Mutating a minibinder against a fructose transporter subunit

The target was the PTS fructose transporter subunit IIA from Vagococcus.

Target sequence: MDILREEQIKVAATYANQAEVFTEIAAIAVAANIATQPMEVIASLKAREQEGTTGMMDGFAIPHGKSSAINRPGIIIISLKEGIEWQSLDGQAITFVVALLIPAGEAGTTHIKLLSKVARMLMQEPIKEALKLATTAKEIHQIINSNLGA

Starting binder sequence: MSEEERRKFIATIRFIMQTFRDLNGDENDAEIRKELKEFVRELTKDLKDEDEIDIMEFEYFKFLQ

Folding the sequences together gives this model.
């Protein structure tokens, strides 16, 4: 199963705030047949954010949602032309969004190895630097896919 | 590792472990705990013994209990 296709990557986008980013994540997910109802996807992302920030470090955020409206696990990537306030752990504005969408009701172990691979990738400074410097969806797709292997 | 680099690294690990919990449930599942332990071990394998021990004890005690 291919969890990240180029159509799930948007590069150098401009949004006013986190809510607009969540709306776009949901729109991309529906267009890519990852989810069926954009408002349910948005609701799941907002509900998670109310429990504490999903803004990590170095301009990266990992918003995530679990919903019955999500048909299959998927990654949606949005790089931002200008940083957005996200209350990140290091106080930096977010410029790179890696959204993780998971179907509800599935046993957690089904997706744990995939999440481990994504997390390991985002712990690596050379990979984070390459992602921030990428200018096309194809570039980002190649970086992510080459590091999701194994 | 500097104190600032150590603090940033620990905060990032905590963030990732919470993401695992969010997406895999808040259950006391032995397989989830095993994967999280291996995840931390892999990330810390190249650290000096002193830093590795501190990180492993902190994360195990604070997040896996």
């Amino acid at each position: 199963m291919d969890i990240l296709r180029e159509e799930q990557i948007k590069v150098a986008a401009t949004y006013a705030n986190q809510a607009e980013v969540f709306t776009e994540i949901a729109a991309i997910a529906v267009a890519a047949n990852i989810a069926t109802q954009p408002m349910e996807v948005i609701a799941s992302l907002k509900a998670r954010e109310q429990e504490g920030t999903t803004g990590m470090m170095d301009g990266f955020a990992i918003p995530h949602g679990k919903s019955s409206a999500i048909n299959r696990p998927g990654i949606i990537i949005i790089s931002l032309k200008e940083g957005i306030e996200w209350q990140s752990l290091d106080g930096q504005a977010i410029t790179f969004v890696v959204a993780l969408l998971i179907p509800a009701g599935e046993a957690g172990t089904t997706h744990i190895k995939l999440l481990s691979k994504v997390a390991r990738m985002l712990m690596q400074e050379p990979i984070k630097e390459a992602l921030k410097l990428a200018t096309t969806a194809k570039e980002i797709h190649q970086i992510i896919n080459s590091n999701l292997g194994a | 590792m500097s104190e600032e680099e150590r603090r940033k690294f620990i905060a990032t690990i905590r963030f990732i472990m919470q993401t695992f919990r969010d997406l895999n449930g808040d259950e006391n599942d032995a397989e989830i705990r095993k994967e999280l332990k291996e995840f931390v071990r892999e990330l810390t394998k190249d650290l000096k013994d002193e830093d590795e021990i501190d990180i492993m004890e902190f994360e195990y005690f604070k997040f896996l209990q």

The effect of each sequence change, like every structure described here, was computed rather than measured.

Trial 1. The binder was mutated from F to Y at position 15, F to L at 20 and I to A at 32. The variant ranked about level with the starting sequence, which remained the working design. Y15 kept the ring's contacts with target T54, G55, M56, I62 and L89, and added hydrogen bonds to the backbone of T54 and I62. The smaller L20 held target L115 but lost S116, while A32 settled against I112. Gains and losses may have cancelled.

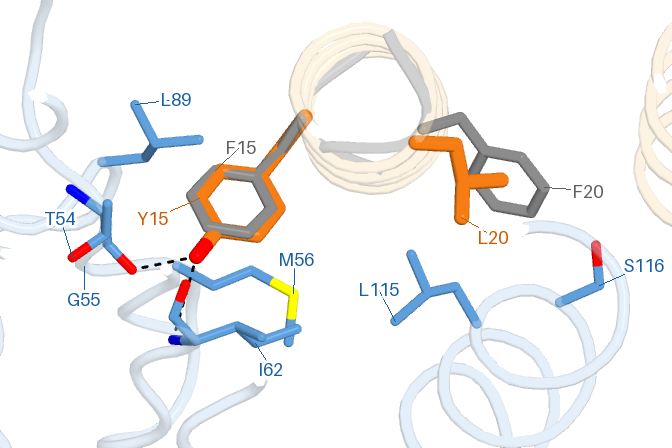
F to Y at 15 and F to L at 20 near target T54, I62, L115 and S116, with old side chains gray, new ones orange and target residues blue. Each close-up shows one of several predicted models, with close polar atoms joined by dashes; the text counts only contacts that most of the models share.

Trial 2. Changing I to F at position 16, N to Q at 24 and G to L at 25 left the ranking essentially unchanged, and the mutations were dropped. The larger F16 reached beyond target A119 and M123 to M56, I62 and L122. Q24 left target I112 for a hydrogen bond with K66, and L25 found no lasting partner.

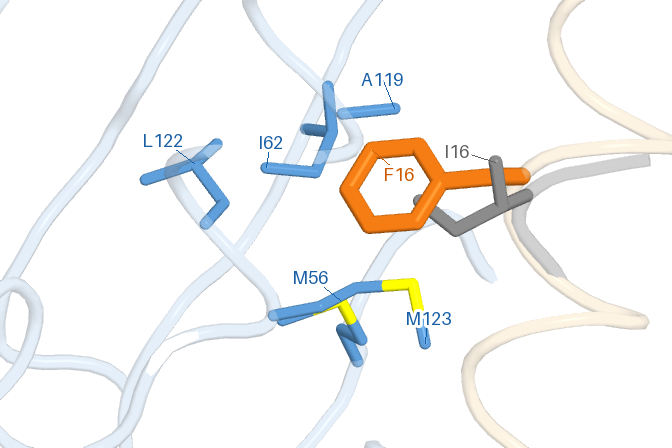
I to F at 16, with target M56, I62, A119, L122 and M123.

Trial 3. K to Y at position 8 and D to Q at 22 gave a poorer predicted binder, which was discarded. It could not be placed reliably on the target. Binder K8 had formed a salt bridge with target D58, and binder D22 another with R48, so removing both charges plausibly loosened the interface.

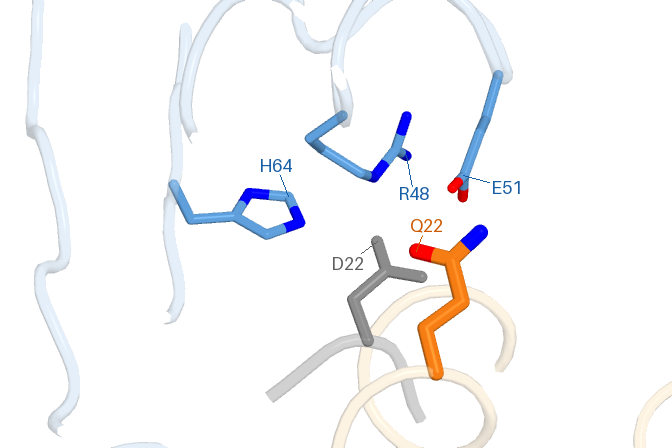
D to Q at 22, laid onto the earlier design's pose, with target R48, E51 and H64.

Trial 4. I to F at position 16, now with E to S at 31, was expected to enhance affinity greatly, and this variant became the working design. F16 again spread over the target's hydrophobic M56, I62, A119 and L122, while S31 gave up a contact with T109. Binder K8 also gained a salt bridge with target E125. Fuller burial of that greasy patch is an appealing explanation, but F16 had brought no net gain in trial 2, and neither mutation was tested alone.

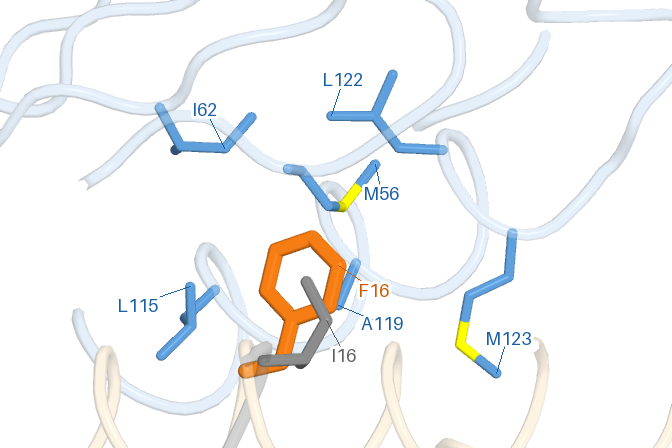
I to F at 16, with target M56, I62, L115, A119, L122 and M123.

Trial 5. Three mutations followed: K to R at position 8, T to I at 19 and L to F at 23. The result was a better predicted binder, and all three joined the working design. R8 kept the salt bridge to target D58 but not the one to E125. I19 added target I62 to its contacts with H64 and L115, and F23 added L100 and H111 while retaining H64, I102 and a backbone hydrogen bond to K66. Larger nonpolar side chains probably filled the surface around H64 more completely.

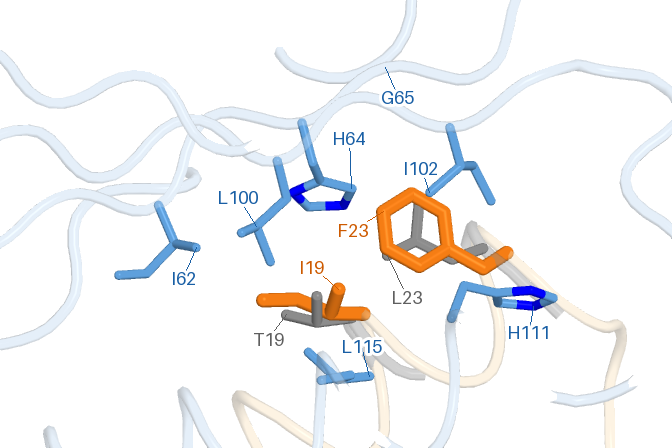
L to F at 23 and T to I at 19, with target I62, H64, L100, I102, H111 and L115.

Trial 6. K to E at position 34 and E to Q at 52 were predicted to be harmless but no help, and were not kept. Neither position, in the binder's second and third helices respectively, made steady contact with the target before or after.

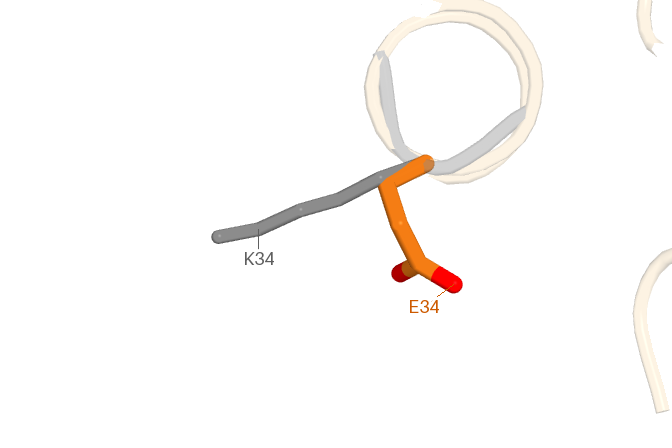
K to E at 34, with no target residue close enough to draw.

Trial 7. A variant with N to D at position 24, L to V at 43 and E to Q at 52 ranked lower and was set aside. In the working design, binder N24 hydrogen-bonded to target H111 and lay against I112; D24 lost both and only grazed K66. The shorter V43 kept target M123 but traded S116 and A119 for R120. Position 52 stayed off the interface.

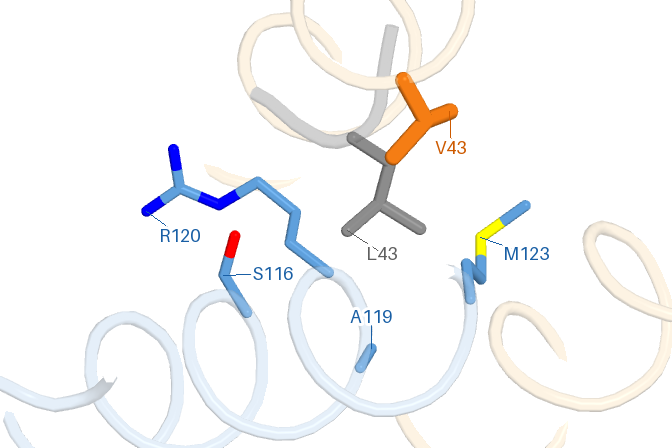
L to V at 43, with target S116, A119, R120 and M123.

Trial 8. N to D at position 24 and L to V at 43 were then tried alone. This pair was also expected to reduce affinity and was dropped, showing that the previous decline did not require Q52. Once more D24 let go of target H111 and I112, and V43 of S116 and A119. Either loss, or both, could have been responsible.

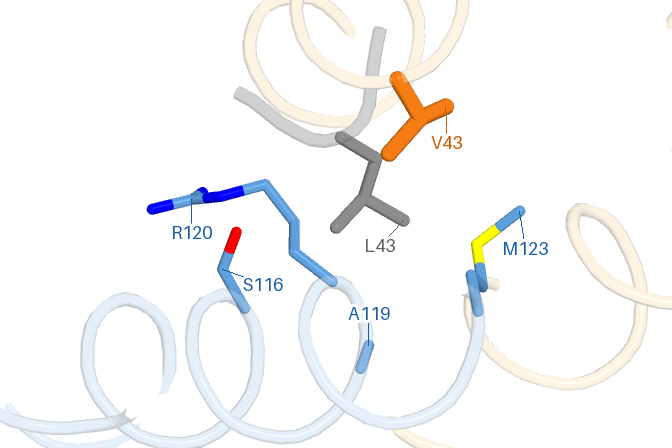
L to V at 43, beside target S116, A119, R120 and M123.

Trial 9. Mutating F to I at position 15 and L to N at 43 was predicted to be very harmful, so the working design stood. No dependable bound arrangement emerged. The binder had lost the flat ring that covered target T54 to M56, I62 and L89, and had a polar amide where leucine had met A119 and M123. Two hydrophobic anchors were probably weakened at once.

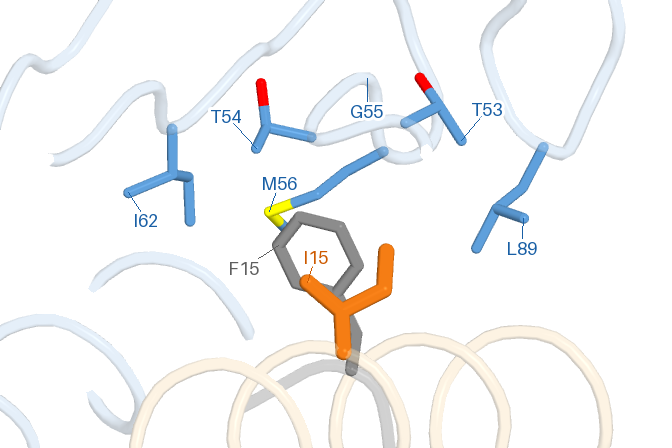
F to I at 15, with target T54, G55, M56, I62 and L89.

Trial 10. With F to Y at both position 16 and position 39, the variant ranked far lower and was rejected. Y16 withdrew from target M56, I62, L115 and L122, touching only S116 and A119. Y39 lost target L115, and binder N24 lost its hydrogen bond to H111. A hydroxyl is costly to bury without a partner, which may explain the retreat from these nonpolar residues.

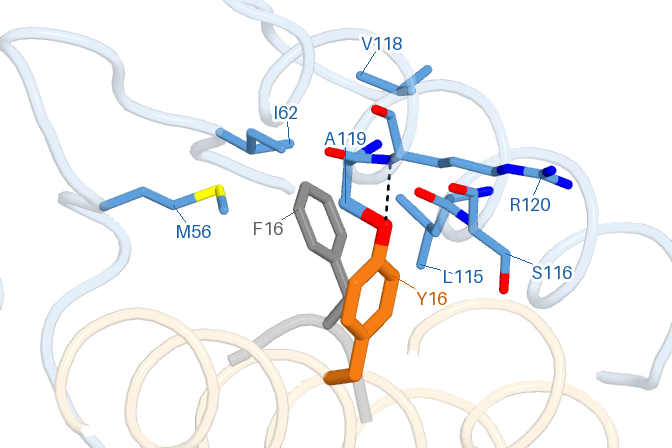
F to Y at 16, with target M56, I62, L115, S116 and A119.

Trial 11. F to Y at position 16, paired with L to I at 43, made a much poorer predicted binder and was not kept. This time Y16 stayed on target M56, I62 and A119 but exchanged L115 and L122 for M123. I43 retained only target M123, and the bond from binder N24 to H111 vanished again. Two large declines sharing Y16 suggested that the patch disfavored its hydroxyl, although each involved another mutation.

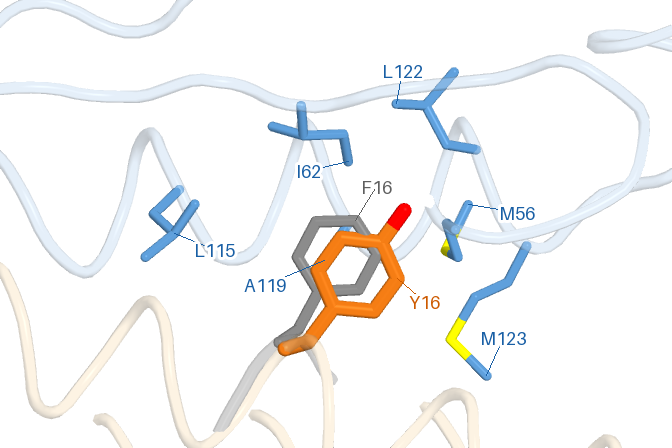
F to Y at 16, with target M56, I62, L115, A119, L122 and M123.

Trial 12. I to V at position 13, N to D at 24 and E to L at 42 were expected to reduce affinity sharply, and none was adopted. V13 still touched target M123, and L42 rested on R120 without the former backbone hydrogen bond. D24 lost all steady contact, and its neighbor F23 lost the backbone bond to target K66. A carboxylate, unlike an amide, normally cannot donate a hydrogen bond, which might have made it a poorer partner for target H111.

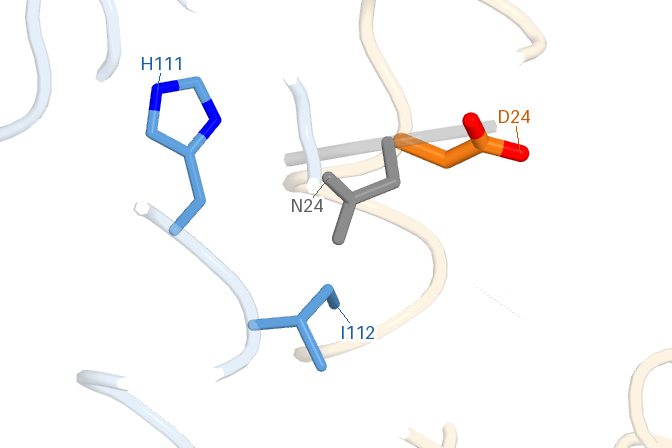
N to D at 24, with target H111 and I112.

Trial 13. The combination of I to F at position 19 and N to S at 24 ranked much lower, leaving the working design in place. F19 added target L100 and A119 to its contacts, but binder F16 lost L115 and binder F23 lost its bond to K66. The short S24 reached neither H111 nor I112 on the target. The extra ring may have crowded its neighbors, though its effect could not be separated from the loss of N24.

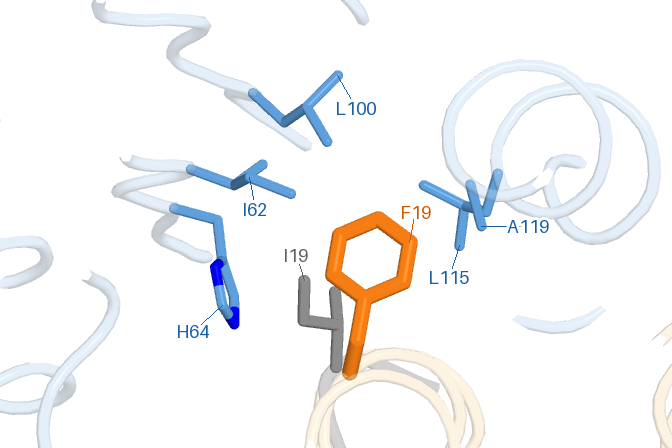
I to F at 19, with target I62, H64, L100, L115 and A119.

Trial 14. F to L at position 16, I to F at 19 and F to P at 20 produced a far poorer predicted binder, which was discarded. Its position on the target was too uncertain to assign contacts. Proline lacks the backbone hydrogen that a helix needs, so P20 may have distorted the binder's first helix, besides removing a ring from target I112.

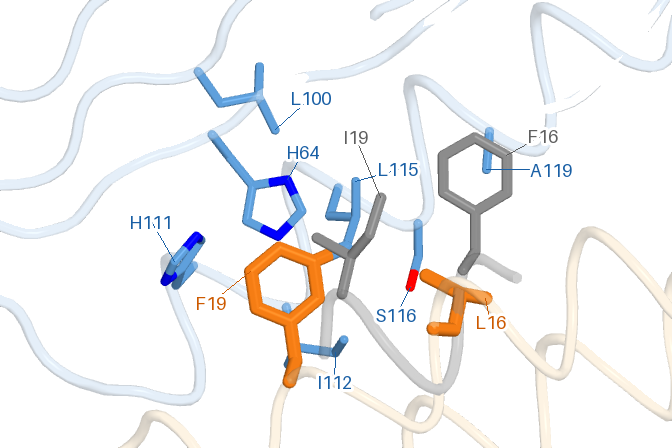
I to F at 19 and F to L at 16, with target H64, L100, L115 and A119.

Trial 15. I to V at position 13, F to L at 16 and E to L at 27 barely moved the ranking and were not carried forward. L16 touched only target A119 and M123, V13 just brushed M123, and L27 stayed clear in a binder loop. Elsewhere, binder R8 gained a salt bridge with target D90, and binder F20 and F39 picked up L115 and A119 respectively. These gains may have compensated; in any case, a ring at 16 was not indispensable.

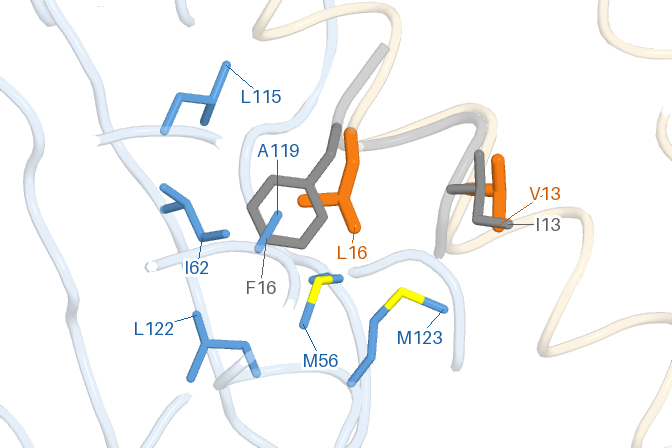
F to L at 16 and I to V at 13, with target M56, I62, L115, A119, L122 and M123.

Trial 16. E to L at position 42, T to A at 44 and D to K at 54 were predicted to be harmful and were dropped. L42 kept the backbone hydrogen bond to target R120, and the other two positions lay off the interface. Binder L43 lost target S116 while binder T12 gained M123, but such small shifts did not explain the decline. Removing negative charge near R120 may have contributed.

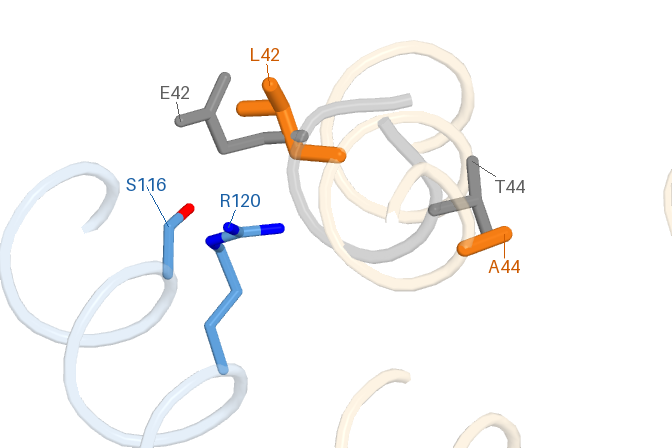
E to L at 42 and T to A at 44, with target S116 and R120.

The best design was the one from trial 5, which ranked far above the start and had a confidently predicted interface. It carried K to R at 8, I to F at 16, T to I at 19, L to F at 23 and E to S at 31.

Final binder sequence: MSEEERRRFIATIRFFMQIFRDFNGDENDASIRKELKEFVRELTKDLKDEDEIDIMEFEYFKFLQ

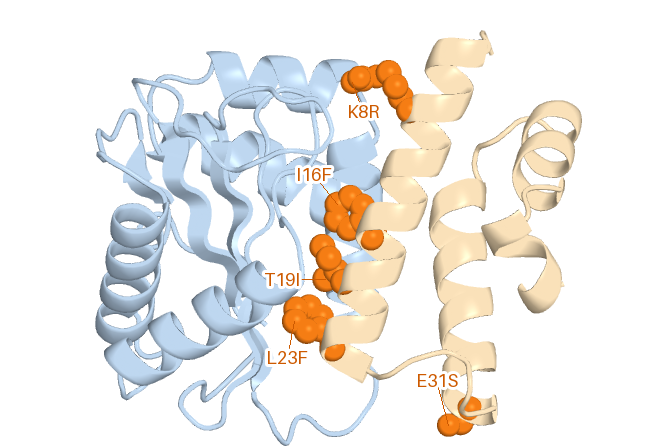
The final complex, with the target pale blue, the binder pale orange and the side chains that differ from the start as orange spheres.

Against this target, the predictions favor a first helix with a broad hydrophobic face, though mutations came in groups and individual preferences remain inferences. Binder position 15 suits an aromatic ring, F or Y, over target T54 to M56, I62 and L89. Position 16 suits a nonpolar side chain near target A119, with F reaching widely and L tolerated in one combination. I19 and F23 cover the surface around target H64, and L43 from the second helix lies on S116, A119 and M123.

Around this core, the predictions favor a positive residue at binder position 8 for target D58, an aspartate at 22 for R48 and H64, and an asparagine at 24 for H111. Acidic E42 and D46 of the binder sit by target R120. The substitutions to avoid, because they appeared only in lower-ranking variants, are I at 15, Y at 16 or 39, F at 19, P at 20, D or S at 24, L at 42, and V, I or N at 43, along with removing the charges at 8 and 22 together.